Side-chain edits in a minibinder against DNA polymerase subunit beta from Spirosoma

Target sequence: MKTPTKPAINPAIEPIVREFKAALQDLYGDRLREVVLYGSYARGDYHDESDIDLMVVLNDERINTITEVFRLSDLTMNVILQYGKAISPLPVEARKYATSLMPVYQNARKEGFIL

Starting binder, 76 residues: DEEKKKKKKRKLRKMMFFQFLFSHVFKYYVVFREDFRALEKKDDEEDEEDEEELEEEIEELLMLLEEFAEMLKEFQ

The site comprised a helical face of the target from Thr65 to Leu81, strand residues Asp53 and Ser88 to Pro91, loop residue Asp51, and the stretch from Lys96 to Tyr105. The binder laid two helices against it. Each mutant was made from the best design so far, called the parent, and compared with it. All structures and binding outcomes here were computed, and none was measured.

1. F20I+L54W+L64M was predicted to bind worse. Binder Phe20 had covered target Ser73, Thr76, Met77 and Ile80, whereas isoleucine reached only Met77 and Ile80. The binder's Trp54 and Met64 found no new partners, and its Asp50 lost a hydrogen bond to the backbone of target Leu101.

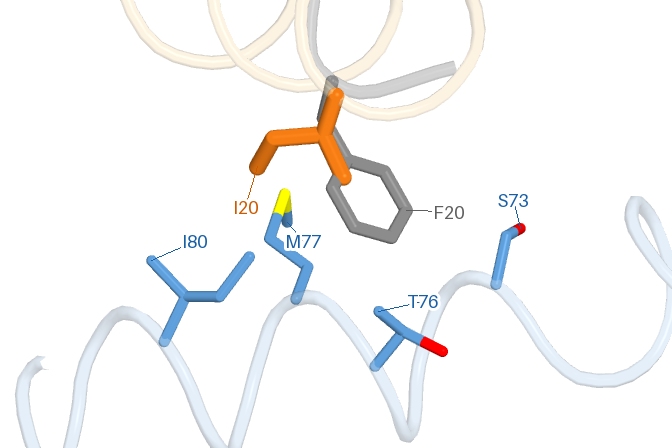
F20I beside target Ser73, Thr76, Met77 and Ile80, with the old side chain gray, the new one orange and target residues blue. These views use one predicted model apiece and draw its polar contacts as dashes; some don't hold up in repeat predictions, and the text doesn't count them.

2. Y28E+E53Y+L61E lowered predicted affinity sharply, and the mutant could not be placed reliably. Binder Tyr28 and Leu61 had rested on target Val69, Pro89, Leu90 and Ile66, greasy surroundings that probably suited carboxylates poorly. E53Y also removed salt bridges to target Arg62 and Lys96.

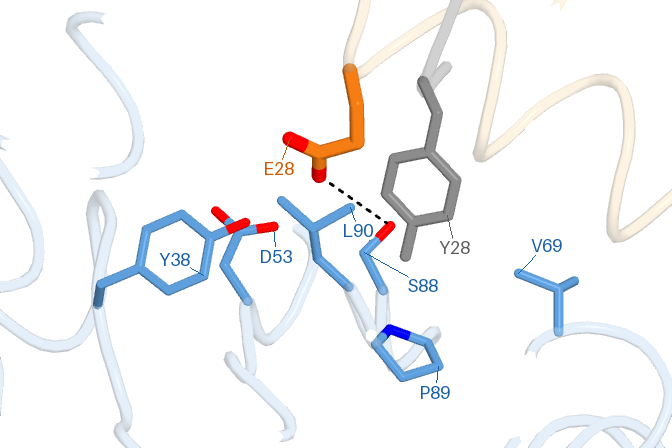
Y28E with target Asp53, Val69, Ser88, Pro89 and Leu90.

3. S23A+D35E+L54V was far inferior by the score, with no dependable pose. Binder Ser23 had made no steady contact, but Asp35 had hydrogen-bonded to the backbone of target Val104, and Leu54 had touched target Met102. Lengthening one and shortening the other may have spoiled the fit there.

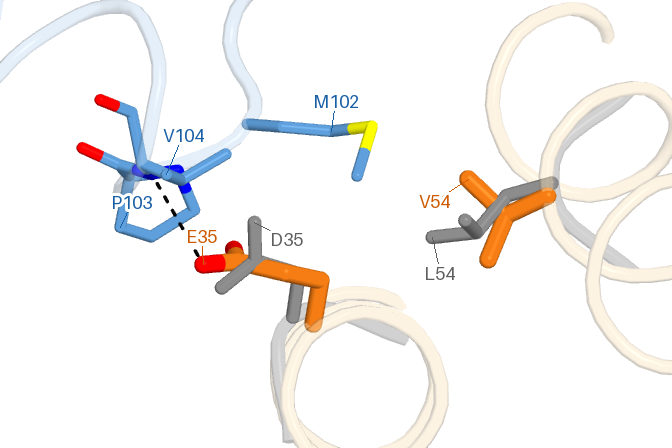
D35E+L54V near target Met102, Pro103 and Val104.

4. V31A+F32L+E53R was predicted to be strongly deleterious and left the binding mode uncertain. It trimmed the binder's hydrophobic cover over target Leu90, Met102 and Val104. It also put a positive charge where binder Glu53 had paired with target Arg62 and Lys96, plausibly causing repulsion.

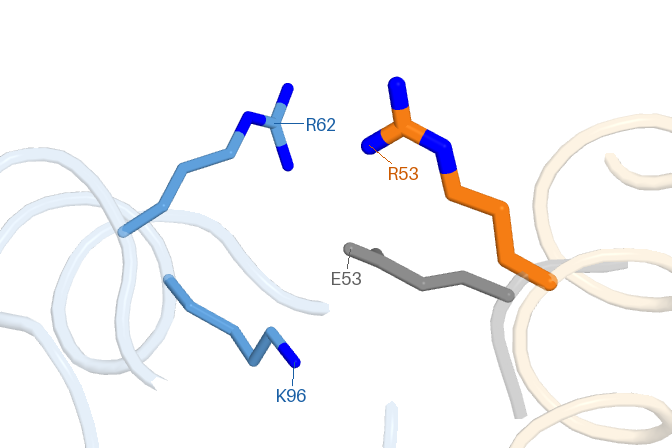
E53R, laid onto the parent's pose, with target Arg62 and Lys96.

5. M16I+F20L+D35V was predicted to bind much worse, and no clear complex emerged. Binder Met16 had only grazed the target. The likelier costs were losing the Phe20 ring over target Met77 and giving binder position 35 a side chain unable to hydrogen-bond.

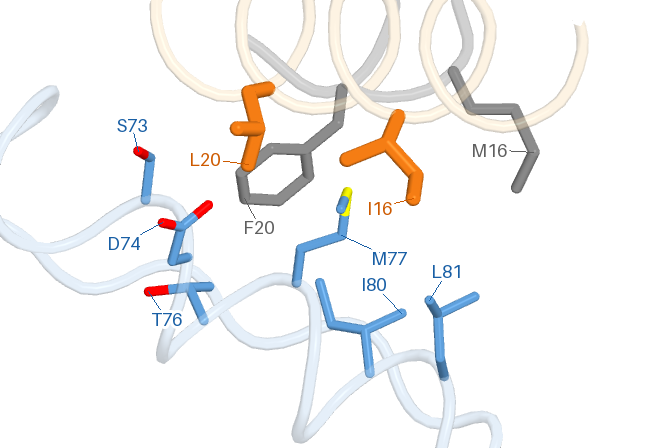
F20L+M16I, laid onto the parent's pose, near target Thr76, Met77, Ile80 and Leu81.

6. With D35W+D47R+L54W, predicted affinity decreased steeply and the pose was unresolved. All three binder positions had faced the target's Leu101 to Val104 segment, which the larger replacements may have crowded.

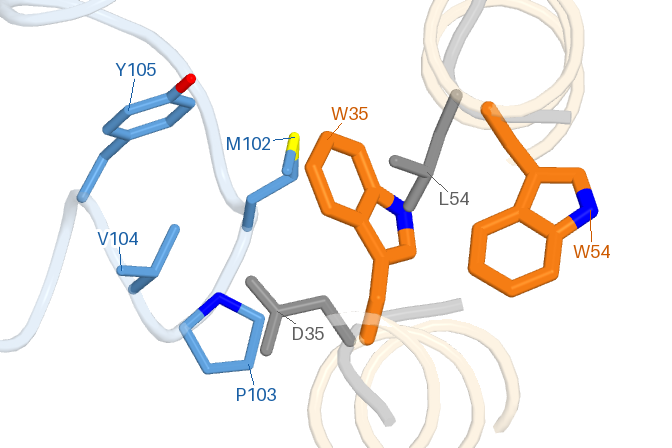
D35W+L54W, laid onto the parent's pose, near target Met102 to Tyr105.

7. F32H+D35N+K42P was also far inferior by the score, without a trustworthy pose. Histidine brought polarity to the binder's contact with target Leu90 and Met102, asparagine removed the charge beside target Val104, and proline could have distorted the end of the first helix.

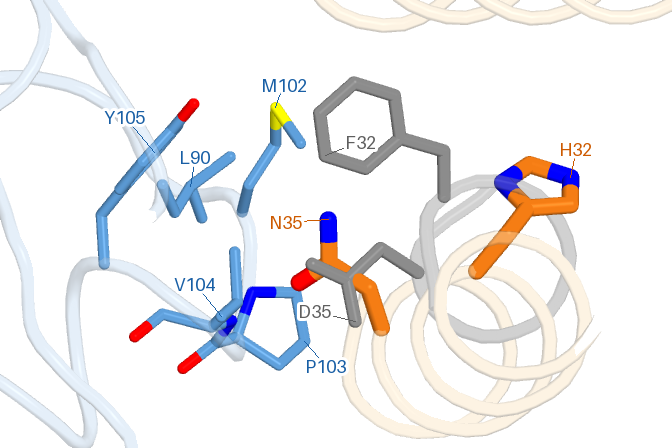
D35N+F32H, laid onto the parent's pose, near target Leu90, Met102 and Val104.

8. For F20I+Y28F+D50L, predicted affinity was much lower and the placement doubtful. Besides shrinking binder position 20, the edits removed the Tyr28 hydroxyl and the Asp50 carboxylate. Both residues had hydrogen-bonded to the target backbone, around Pro89 and at Leu101 respectively, so the combined loss may have mattered.

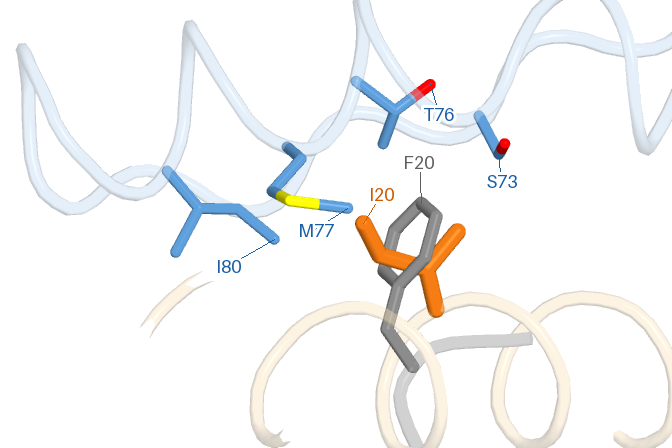
F20I against target Ser73, Thr76, Met77 and Ile80.

9. K27T+Y28V+D35W was predicted to bind far worse and gave no reliable pose. Threonine could not reproduce the salt bridges from binder Lys27 to target Asp51 and Asp53. Valine offered the neighboring target strand less surface than tyrosine, while tryptophan again replaced binder Asp35.

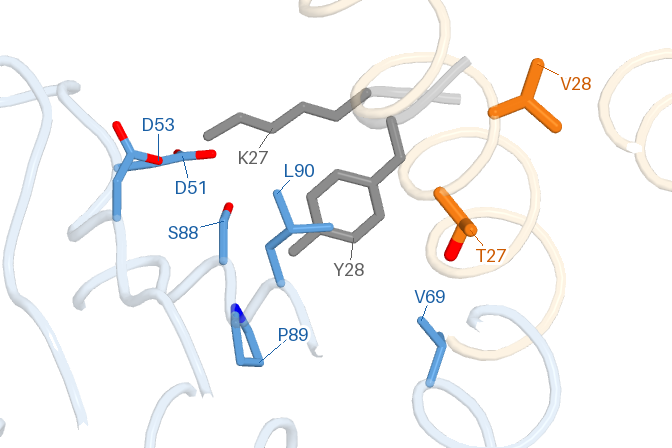
K27T+Y28V, laid onto the parent's pose, near target Asp51, Asp53 and Ser88 to Leu90.

10. D35E+D47S+E57D was predicted to be deleterious. Binder Glu35 kept the aspartate's contacts, but Ser47 hardly reached target Leu101. The shorter Asp57 lost the salt bridge to target Lys96 and the hydrogen bond to target Thr65, suggesting that charge without reach was insufficient.

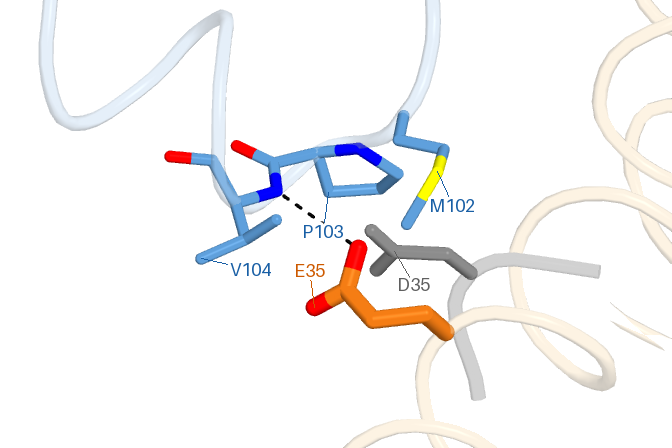
D35E beside target Met102, Pro103 and Val104.

11. F17R+V25L+A38L increased predicted affinity and became the parent. Binder Arg17 stayed against target Met77, as phenylalanine had, and added a salt bridge to target Asp74, a pairing suited to its long chain and charged tip. Binder Leu25 and Leu38 settled on target Val69 and Pro103, which their smaller predecessors had only brushed. Any of these gains could have contributed.

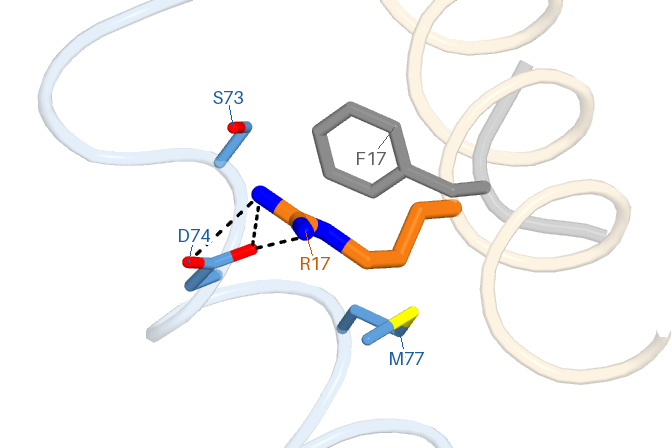
F17R with target Ser73, Asp74 and Met77.

12. R17E+K27F+L39I was predicted to bind much worse, with no settled pose. Binder Glu17 brought a like charge toward target Asp74, and Phe27 could not pair with target Asp51 or Asp53. These changes seemed more disruptive than the altered branching of binder residue 39 beside target Met102.

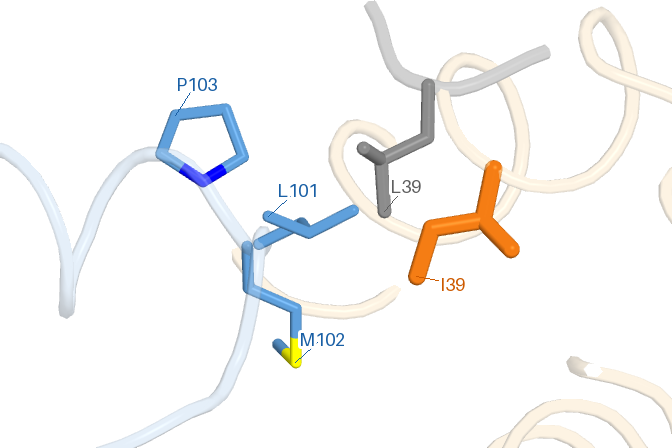
L39I near target Leu101, Met102 and Pro103.

13. Y28I+D35M+D47I was far inferior by the score and could not be positioned with confidence. Hydrophobic residues replaced binder Tyr28 and Asp35, which had hydrogen-bonded to separate stretches of target backbone, and Asp47, which had touched target Leu101. Their individual effects could not be separated.

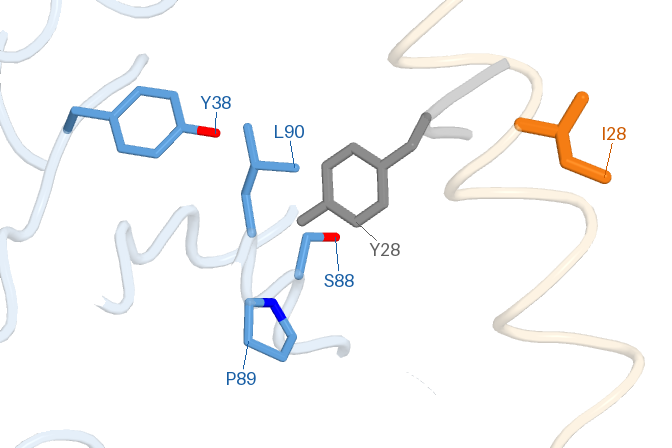
Y28I near target Ser88, Pro89 and Leu90.

14. R17Y+L54M+E60Y decreased predicted affinity greatly, although a pose remained. Binder Tyr17 hydrogen-bonded to target Ser73 but gave up the salt bridge to Asp74. Binder Tyr60 lost the glutamate's hydrogen bond to target Asn64, while Met54 stayed on target Met102. The lost polar pairings may account for part of the drop.

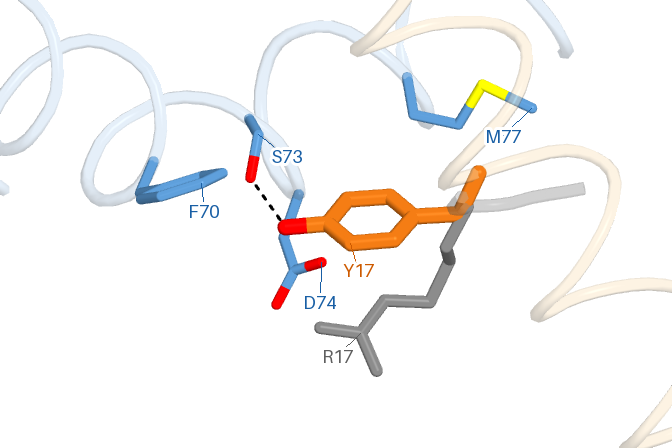
R17Y with target Phe70, Ser73, Asp74 and Met77.

15. L21I+H24N+Y28I was predicted to be beneficial and was carried forward. Binder Ile21 added target Ser73 to its contact with Phe70, and Asn24 kept the histidine's hydrogen bond to the backbone of target Pro89. Binder Ile28 gave up the tyrosine's hydrogen bonds and lay against target Thr65 and Leu90. Those bonds were thus dispensable here, and mutant 13 may have suffered from its other edits.

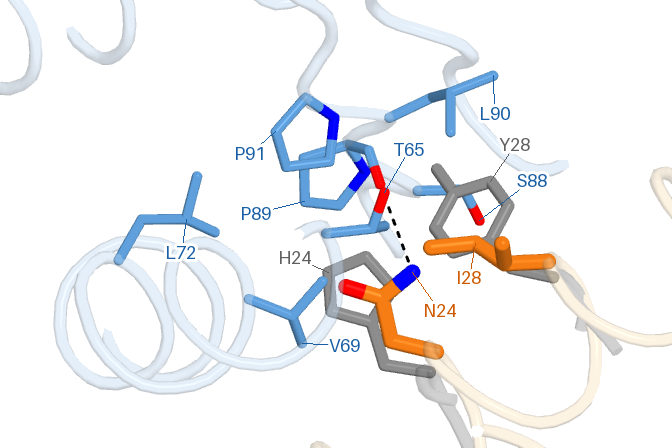
Y28I+H24N among target Thr65, Val69, Pro89 and Leu90.

16. Predicted affinity was lower for V31L+D35E+L39M. Binder Leu31 spread onto target Leu90 and Met102, but Glu35 traded the hydrogen bond to target Val104 for a salt bridge to Lys96, and Met39 had no steady partner. Binder Asn24 also lost target Pro89, and Lys27 lost target Asp53, suggesting an unfavorable shift of the helix.

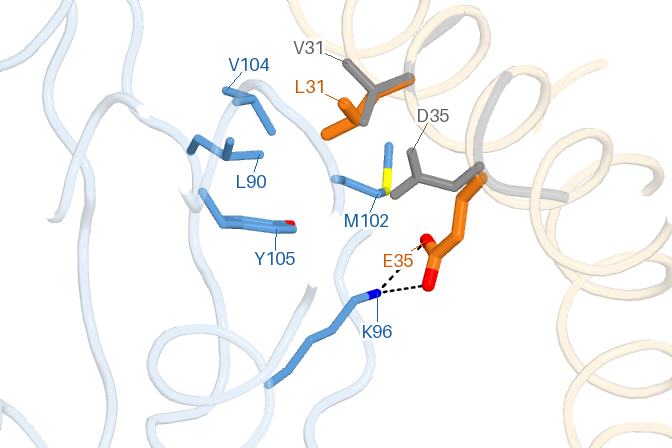
D35E+V31L, with the parent laid onto the new pose, near target Leu90, Lys96, Met102 and Val104.

17. E2Y+F20V+L39M was superior by the score and became the parent. Binder Val20 touched target Thr76 and Met77, where phenylalanine had touched Met77 and Ile80. Binder Met39 now lay on target Met102 and Pro103, in place of the leucine's Leu101 and Met102, while Tyr2 stayed off the interface. These contacts did not clearly explain the gain.

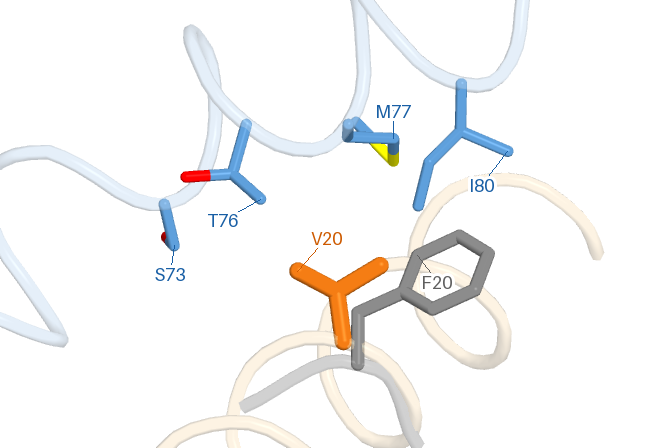
F20V with target Ser73, Thr76, Met77 and Ile80.

18. M16A+K42I+E57L was predicted to bind worse. Binder Met16 had by then come to cover target Met77, Ile80 and Leu81, which alanine largely vacated. Binder Leu57 touched target Ile66 but forfeited the salt bridge to Lys96, and Ile42 made no steady contact. The losses apparently outweighed the new packing.

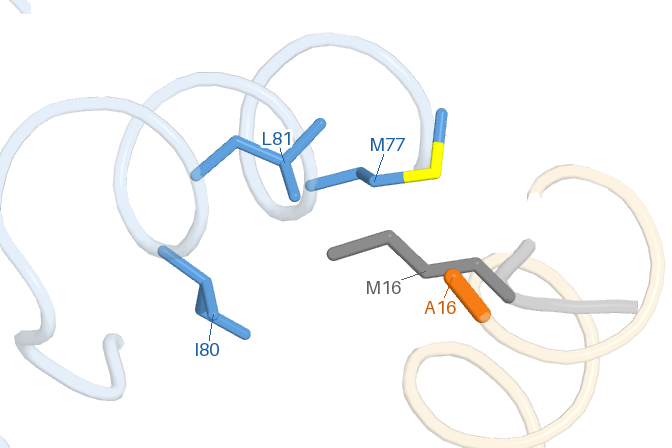
M16A near target Met77, Ile80 and Leu81.

19. L25I+K27I+L64I was predicted to be neutral, and the parent was retained. Binder Ile25 kept target Val69 but lost Ile66, and binder Ile64 kept target Ile66 but lost Phe70. Binder Ile27 still touched target Ser88, without the salt bridges to Asp51 and Asp53. The contacts did not show why these losses were tolerated.

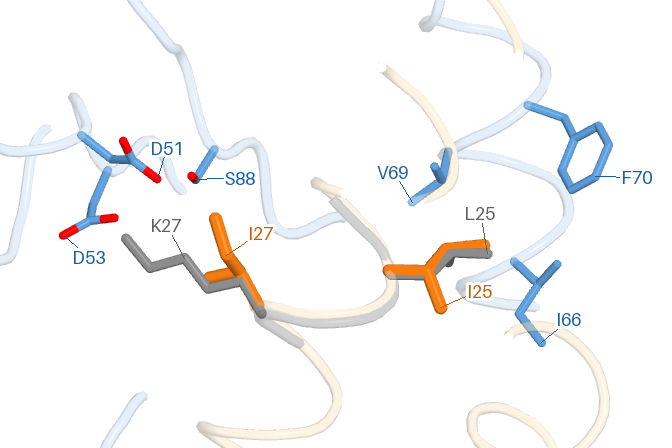
L25I+K27I near target Asp51, Asp53, Ile66, Val69 and Ser88.

The best design was mutant 17, which also carried the edits of mutants 11 and 15. It had a confidently modelled interface and was predicted to bind far better than the starting binder.

Final sequence: DYEKKKKKKRKLRKMMRFQVIFSNLFKIYVVFREDFRLMEKKDDEEDEEDEEELEEEIEELLMLLEEFAEMLKEFQ

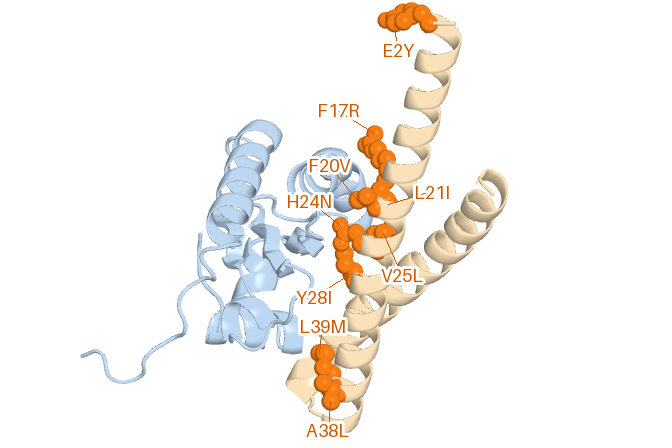
The final complex, with the target pale blue, the binder pale orange and side chains differing from the start shown as orange spheres.

Because edits always came in groups, the preferences at single positions remained inferences. On the target's helical face, the predictions favored hydrophobic cover: binder Met16 and Val20 around target Met77, and binder Ile21, Leu25, Leu61, Leu64 and Phe68 over target Ile66, Val69 and Phe70. Binder Ile28, Val31, Phe32, Leu38, Met39 and Leu54 continued this cover across target Leu90 and Met102 to Val104. Aromatic rings were not required at binder positions 20 and 28.

The favored polar residues were binder Arg17 against target Asp74, Asn24 at the backbone of target Pro89, Asp35 at the backbone of target Val104, and Glu57 reaching target Lys96. Binder Lys27 paired with target Asp51 and Asp53 but appeared replaceable. The predictions argued against replacing binder Asp35, since every mutant that did so was inferior by the score. They also disfavored giving up binder Arg17 or Glu57, putting carboxylates on the hydrophobic patches, and setting like charges opposite target Asp74 or Lys96.